Designing a minibinder against a Dojkabacteria tail protein

An aspartate, set on a strand directly beside an isoleucine, is the most distinctive residue of this site. The target is a tail protein from a Candidatus Dojkabacteria bacterium, possibly just one domain of it. The binder has 65 residues and presents two helices and the loop between them.

Target sequence: MGRSNIHAELHQGQESLNDPGDAGTIIVDKDLQMCEMVSGESAETRTLKAPTRAGIRLALRLLTDGGGEIIVHAAEGFNRDEETDATFADAGDLLSLISVTTTTGYRWEVIDGNIGVTLA

Starting binder: MSEAARERRAQIEARFRAFQQWLEGEPDEFDGLSPEEKEENKQLLSDADEDRRRRMLAAVDAADQ

Here is the predicted structure of the unmutated complex.
Amino acid sequence: MGRSNIHAELHQGQESLNDPGDAGTIIVDKDLQMCEMVSGESAETRTLKAPTRAGIRLALRLLTDGGGEIIVHAAEGFNRDEETDATFADAGDLLSLISVTTTTGYRWEVIDGNIGVTLA
Amino acid sequence: MSEAARERRAQIEARFRAFQQWLEGEPDEFDGLSPEEKEENKQLLSDADEDRRRRMLAAVDAADQ
């Protein structure tokens, strides 16, 4: 089956967004982007900058697992519980997001839950 | 359609229903927003979820062929 698979179809039409690397900042200024991250052997972090408007769709995926976890931090939180850290541990882990309006600005909201990603 | 594909489609549809029910149940996280802002958020989430459901179902069907 070379035409598609579940992960590829889920992200069809998304533009690639560079992985900024350990301690790097992910800045999303366009709709329908995907950031495919590569972990090394040690724990890493990324900071996901708050969206600038509602309606921006974004996917974060661990493409290659070098053994270490990646924690993506969004200061505004990812959900109703205001969880700010998304941990990606295994290749294929996926977090699908859309930006929404809050009383203080905008934040990322998880769509349909996550695949393998732990929120805290 | 194979049994595996049928089960996968059912899982996708169940997740969609659960998410839509959550939206209809007045999510607490939008408390404090104007009615317009709440409706916009709900529409954005609903549209994004529906588009994603459609893409997932298409992928299951394509893999089953």
């Amino acid at each position: 089956m070379g035409r598609s698979n579940i992960h590829a179809e889920l992200h069809q039409g998304q533009e690639s967004l560079n992985d900024p690397g350990d301690a790097g900042t992910i800045i999303v200024d366009k709709d329908l982007q995907m950031c495919e991250m590569v972990s090394g052997e040690s724990a890493e972090t990324r900071t996901l900058k708050a969206p600038t408007r509602a309606g921006i769709r974004l996917a974060l995926r661990l493409l290659t697992d070098g053994g270490g976890e990646i924690i993506v931090h969004a200061a505004e939180g990812f959900n109703r519980d205001e969880e700010t850290d998304a941990t990606f541990a295994d290749a294929g882990d996926l977090l699908s997001l859309i930006s929404v309006t809050t009383t203080t600005g905008y934040r990322w909201e998880v769509i349909d839950g996550n695949i393998g990603v732990t929120l805290a | 359609m194979s049994e595996a594909a049928r089960e996968r489609r059912a899982q996708i549809e169940a997740r969609f229903r659960a998410f839509q029910q959550w939206l209809e149940g007045e999510p607490d996280e939008f408390d404090g927003l104007s009615p317009e802002e709440k409706e916009e958020n709900k529409q954005l989430l609903s549209d994004a979820d529906e588009d994603r459901r459609r893409r997932m179902l298409a992928a299951v069907d394509a893999a089953d062929q």

Every structure and every effect on binding described here comes from computation, not experiment. Each design applies one or more swaps to the current lead, the best binder so far, which is initially the starting sequence.

Design 1. R52L replaces an arginine in binder helix 2 that lies against target L10 and I111 and hydrogen-bonds to S96. The model says the swap leaves the interface about as strong as before, and the lead stands. Leucine keeps only the I111 contact, so the hydrogen bond appears dispensable here.

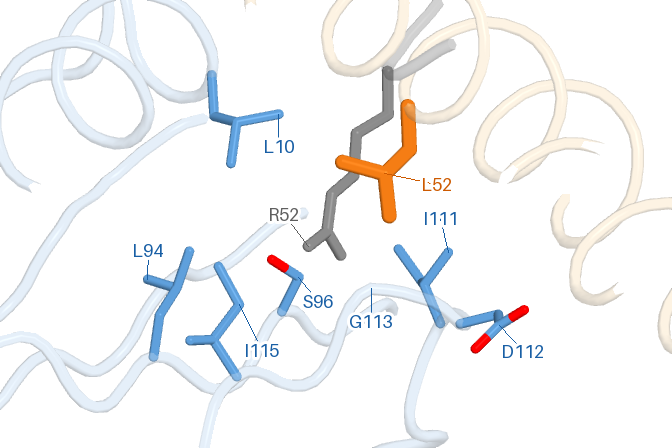
R52L near target L10, S96 and I111, with the old side chain gray, the new one orange and target residues blue. In every panel, a dashed line is a polar contact in that particular model; a bond that most other predictions lack is treated as absent in the text.

Design 2. N41Q and R52Y both alter helix 2. N41 touches target V100 and T101 and hydrogen-bonds to the T101 backbone, while R52 meets L10, S96 and I111. The pair is predicted to be strongly unfavorable for binding, with no reliable docked structure. Glutamine may overshoot the backbone bond, or the tyrosine ring may fit poorly.

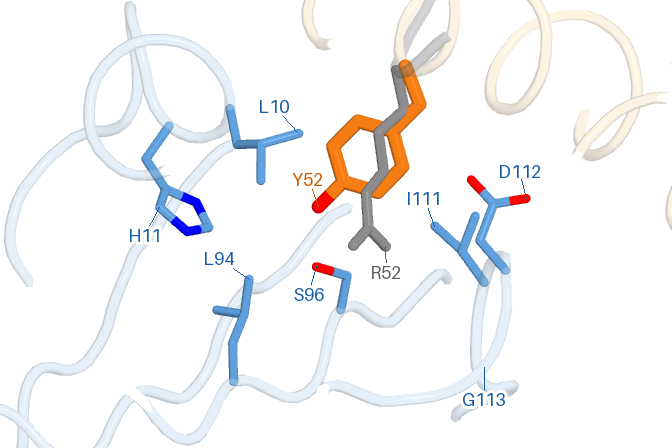
R52Y laid onto the earlier pose, near target L10, S96 and I111.

Design 3. F19D, F30M, L44V and A59T come together. F19, in helix 1, meets target D112, and F30, in the loop, grazes V100. In helix 2, L44 covers A54, G55 and I98, and A59 touches I6. Against the target, this variant is predicted to perform far worse than the current lead, and its placement is uncertain. An acid near D112 and a shorter side chain over I98 are both plausible costs.

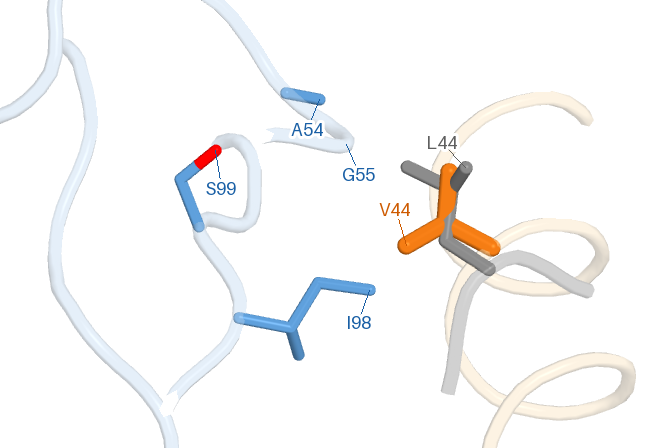
L44V beside target A54, G55 and I98.

Design 4. L33H changes a loop leucine resting on target T101, T102 and T103, and D49N neutralizes a helix 2 acid close to D112. The model says these swaps greatly weaken the interface, and it cannot settle on a pose. Removing repulsion should help in principle, so suspicion falls on the polar histidine, though neither swap is isolated.

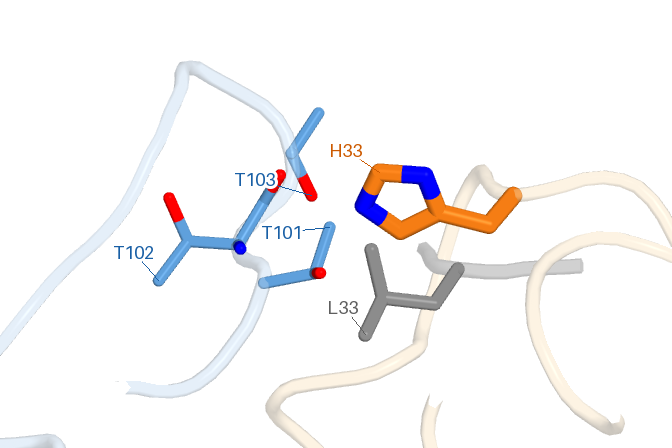
L33H beside target T101, T102 and T103.

Design 5. F19Y adds a hydroxyl to the ring that meets target D112. The swap is predicted to be neutral for binding and is not kept. Tyrosine retains that contact, and binder R52 gains one with G113. Either ring seems to fit.

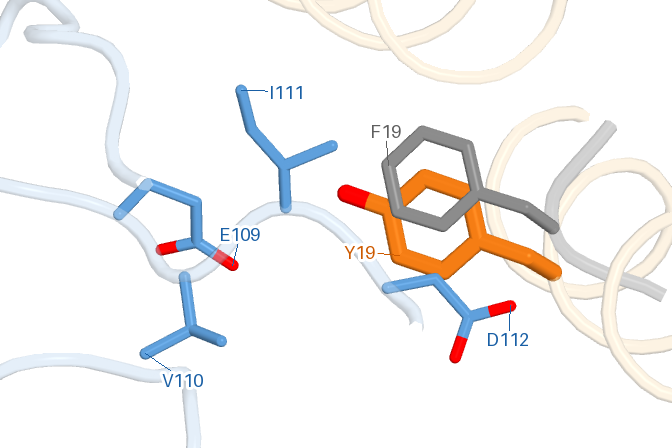
F19Y beside the target stretch from E109 to D112.

Design 6. D31G, E37R, N41S and R55H span the loop and helix 2. D31 brushes target T103, E37 touches T101, N41 bonds to the T101 backbone, and R55 lies along E9 while bonding to the Q12 backbone. The variant is predicted to perform far worse than the current lead and has no dependable pose. Serine and histidine may be too short to preserve those backbone bonds.

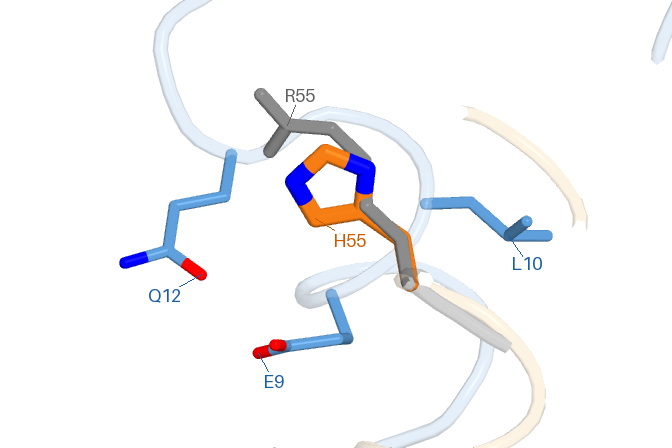
R55H laid onto the earlier pose, near target E9, L10 and Q12.

Design 7. M56Q replaces a helix 2 methionine that only grazes target L10. The model says the swap strengthens the interface, and this becomes the current lead. Q56 hydrogen-bonds to D112, and binder R15 bonds to the I111 backbone. Binder D49 no longer crowds D112, while R52 loses its S96 bond. An amide probably suits the neighboring carboxylate better than methionine does.

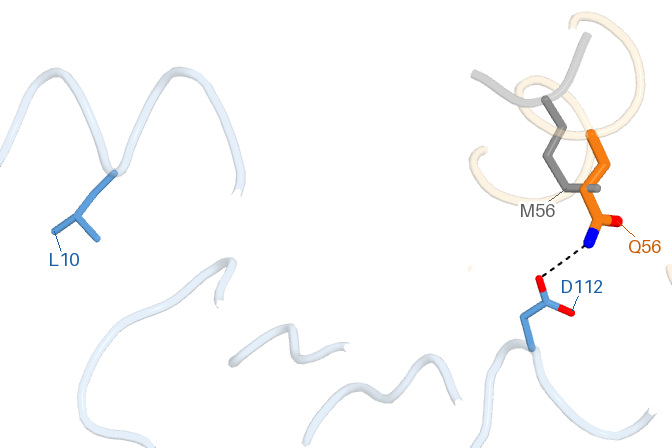
M56Q with target L10 and D112.

Design 8. E29D shortens a loop glutamate that forms a salt bridge with target R107 and bonds to the R80 backbone, despite the like charge of E109 nearby. N41M removes the amide that bonds to T101. The combination is predicted to be strongly unfavorable for binding, and no trustworthy complex emerges. Methionine cannot reproduce the amide's bond, and aspartate may fall short of R107.

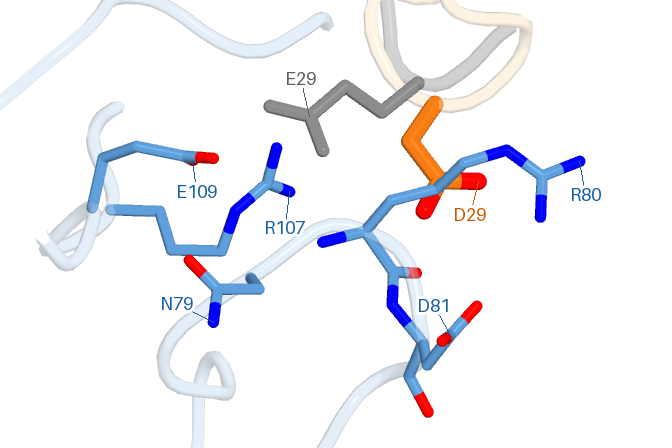
E29D laid onto the earlier pose, near target R80, R107 and E109.

Design 9. F19V shrinks the helix 1 ring, which in the current lead rests on target I111. The variant is predicted to perform worse than that lead. Valine makes no lasting contact with the target. Since tyrosine is tolerated here, the position probably needs the reach of a large side chain.

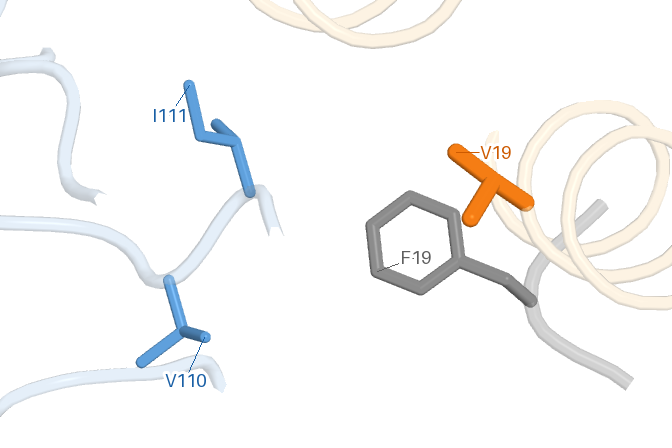
F19V near target V110 and I111.

Design 10. D28A removes a loop acid that has no persistent target contact in this lead, and L33I reshapes the residue lying across T101, T102 and T103. The model says the pair weakens the interface. A28 stays clear of the target, I33 loses T101, and binder R15 and R52 both lose their contacts with I111. Branching nearer the backbone may spoil the loop's fit, although D28A could contribute.

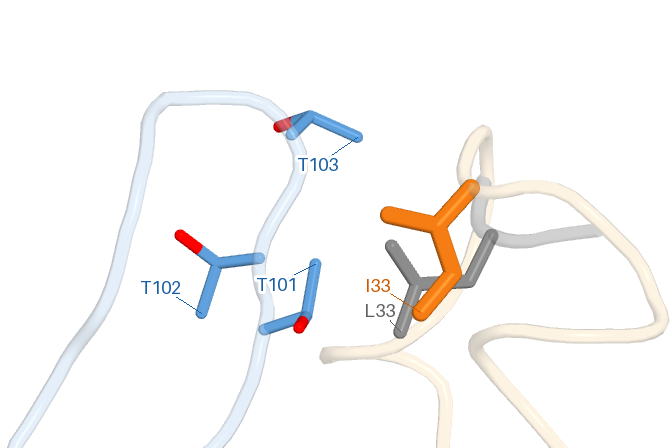
L33I beside target T101, T102 and T103.

Design 11. F19Y returns, together with L45A in helix 2. F19 rests on target I111, and L45 touches V100 and E109. The pair is predicted to be favorable for binding and becomes the current lead. Y19 contacts both I111 and D112, while A45 only brushes I98 and I111. Binder E29 now lies against E109, F30 against V100, and A48 against R57. The smaller residue may let its neighbors settle closer, but the neutral result for F19Y alone comes from an earlier background, so credit cannot be divided.

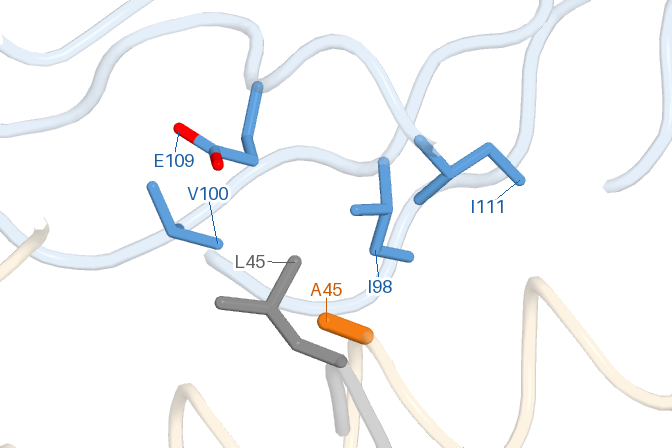
L45A among target I98, V100, E109 and I111.

Design 12. L33R, A48S, D49L and R54E are combined. L33 covers target T101 to T103, and A48, in helix 2, sits against R57, I98 and I111. D49 grazes I111 and D112, and R54 grazes L10. The variant is predicted to perform far worse than the current lead, with no credible docking. Placing charged or polar groups at the nonpolar contact positions 33 and 48 is a possible cause.

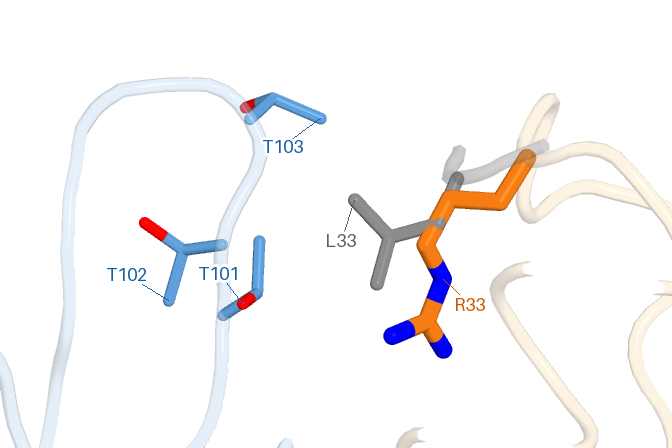
L33R laid onto the earlier pose, beside target T101, T102 and T103.

Design 13. Y19F and A45L restore the starting residues, alongside E29D and D49N. Y19 touches target I111 and D112, A45 brushes I98 and I111, E29 pairs with R107, and D49 grazes I111 and D112. The model says this set weakens the interface. F19 and N49 lose D112, while L45 meets I98 and E109. D29 keeps backbone bonding with R80 and R107 but loses the salt bridge. Binder D28, which pairs with R80 in the current lead, loses its bridge too. Poorer charge pairing may add to the cost of the reversions.

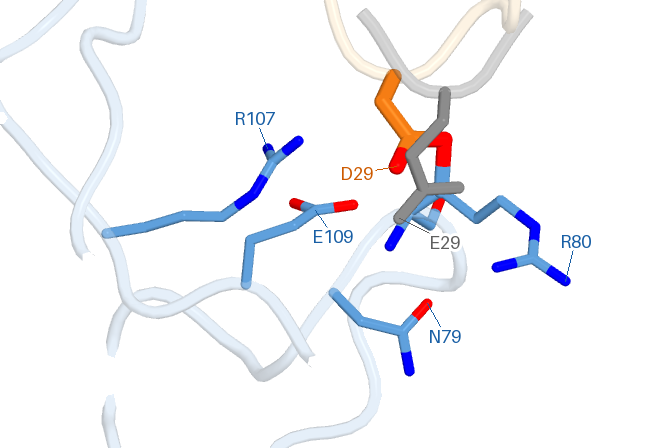
E29D near target N79, R80, R107 and E109.

Design 14. E24A changes a helix 1 residue with no regular target contact, and D49R reverses the charge that grazes target I111 and D112. The pair is predicted to be probably unfavorable for binding and is not kept. A24 stays out of contact, while R49 lies on I111 and bonds to its backbone. Binder R15, Y19 and R52 also gain contacts, but the loop loses its salt bridges to R80 and R107. Those losses may outweigh the gains.

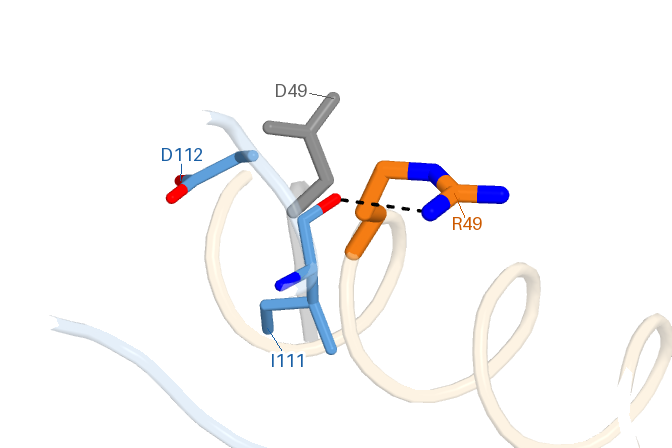
D49R beside target I111 and D112.

Design 15. D28E adds one methylene to the loop acid that lies against target R80 and forms a salt bridge with it. The variant is predicted to perform far worse than the current lead. E28 scarcely reaches R80, binder E29 slips off E109, and F30 leaves V100. With the charge unchanged, the likely cause is geometry: the longer side chain seems to unsettle the loop.

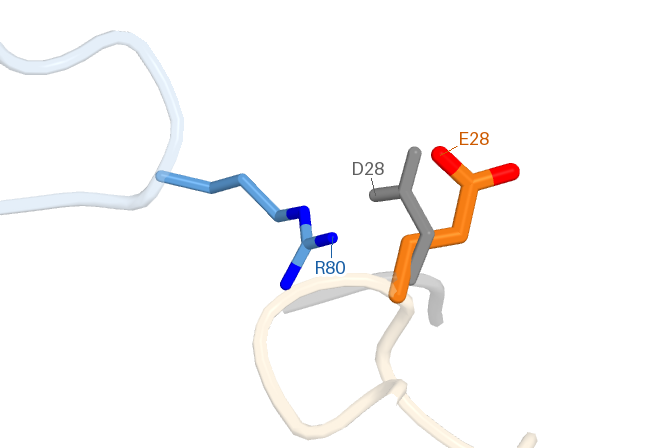
D28E beside target R80.

Design 16. R15Y, L33R, D47K and R54L touch all three binder segments. R15, in helix 1, now forms a salt bridge with target D112, and L33 covers T101 to T103. D47 has no stable contact, and R54 grazes L10. The model says these swaps greatly weaken the interface, leaving the pose unresolved. Losing the positive charge by D112 and the leucine on the threonines could each matter.

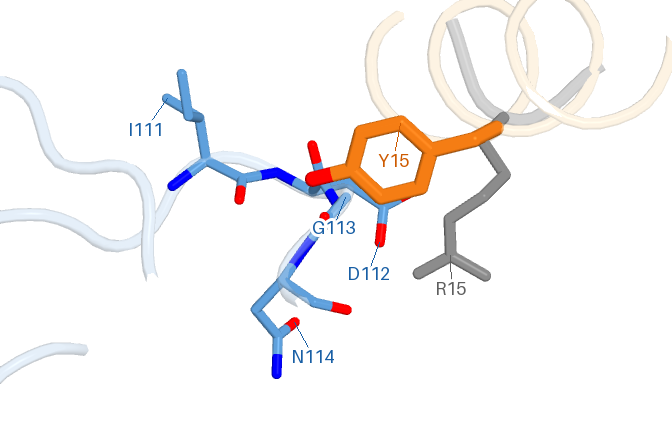
R15Y laid onto the earlier pose, near target I111, D112 and G113.

Design 17. R8K, R15F, D47N and D51E alter both helices. R8 brushes target I115, R15 pairs with D112, D47 makes no stable contact, and D51 grazes L32 and R57. The set is predicted to be strongly unfavorable for binding and yields no convincing complex. R15F is the least conservative swap and cannot form a salt bridge, which makes it the main suspect.

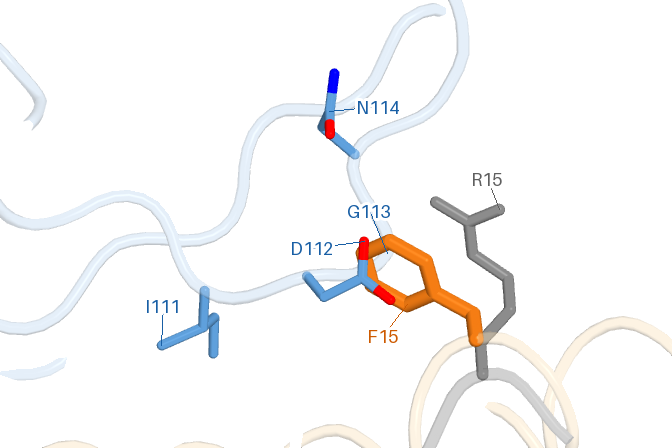
R15F laid onto the earlier pose, near target I111, D112 and G113.

Design 18. R15K, Q43R, D49R and R53Y are made together. R15 pairs with target D112, D49 grazes I111 and D112, and Q43 and R53, in helix 2, have no sustained contact. The variant is predicted to perform better than the current lead and replaces it. K15 keeps the salt bridge, and R49 forms another with D112 while bonding to the I111 backbone. Binder R55 gains contact with Q12 and L32, whereas R43 and Y53 stay out of contact. Positive charge around D112 plausibly helps, but D49R also appears in design 14, where it does not pair with D112, so its value may depend on context.

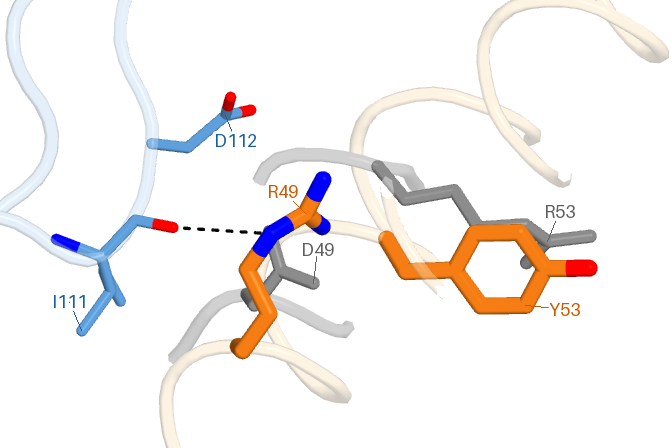
D49R and R53Y, shown with target I111 and D112.

Design 19. F30Y adds a hydroxyl to the loop ring lying on target V100 and E109, and D51L removes a helix 2 salt bridge to R57. The model says the pair weakens the interface, so the lead stands. Y30 hydrogen-bonds to E109 but leaves V100, and L51 touches R57 without pairing charges. Binder Q56 regains a bond to D112, while R55 loses its side-on contacts with Q12 and L32. The new hydrogen bonds apparently do not repay what is lost.

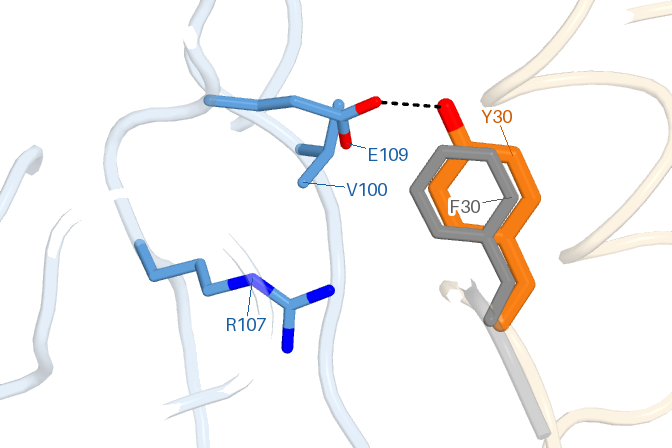
F30Y near target V100, R107 and E109.

The best binder overall is design 18, which carries R15K, F19Y, Q43R, L45A, D49R, R53Y and M56Q. It is predicted to bind far better than the start, and its modelled interface is confident.

Final binder: MSEAARERRAQIEAKFRAYQQWLEGEPDEFDGLSPEEKEENKRLASDAREDRYRRQLAAVDAADQ

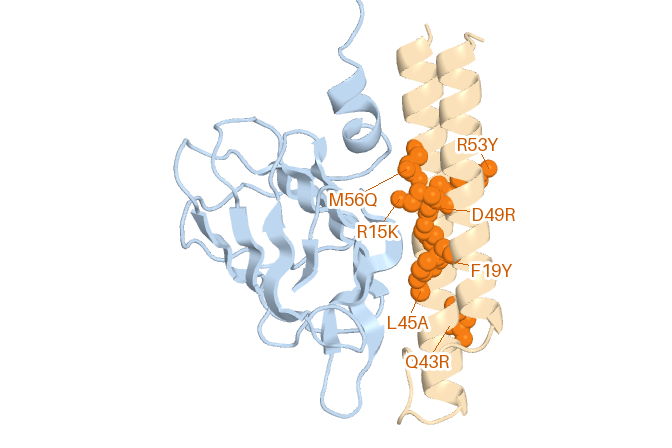
The final complex, with the target pale blue, the binder pale orange and side chains that differ from the start as orange spheres.

For this target, the predictions favor positive partners around D112, supplied by binder K15, R49 and R52, with R52 also pairing with target E9. They favor an aromatic ring at binder position 19 to reach I111. Glutamine is preferred to methionine at 56, although its bond to D112 does not persist in the final model.

The target's arginines call for acids: binder D28 for R80, E29 for R107 and D51 for R57. The target's nonpolar patches and threonines are covered by binder F30 on V100, L33 on T102 and T103, L44 on A54 and G55, and A48 on I98, with a small residue at 45 in the best combination. Binder N41 bonds to the backbone of target T101, and R55 to that of E9 and Q12.

The clearest things to avoid, on these predictions, are lengthening D28 and shrinking position 19 to valine. Replacing E29, L33 or N41, or removing the positive charge at 15, also accompanies poorer predicted binding every time, though always alongside other swaps.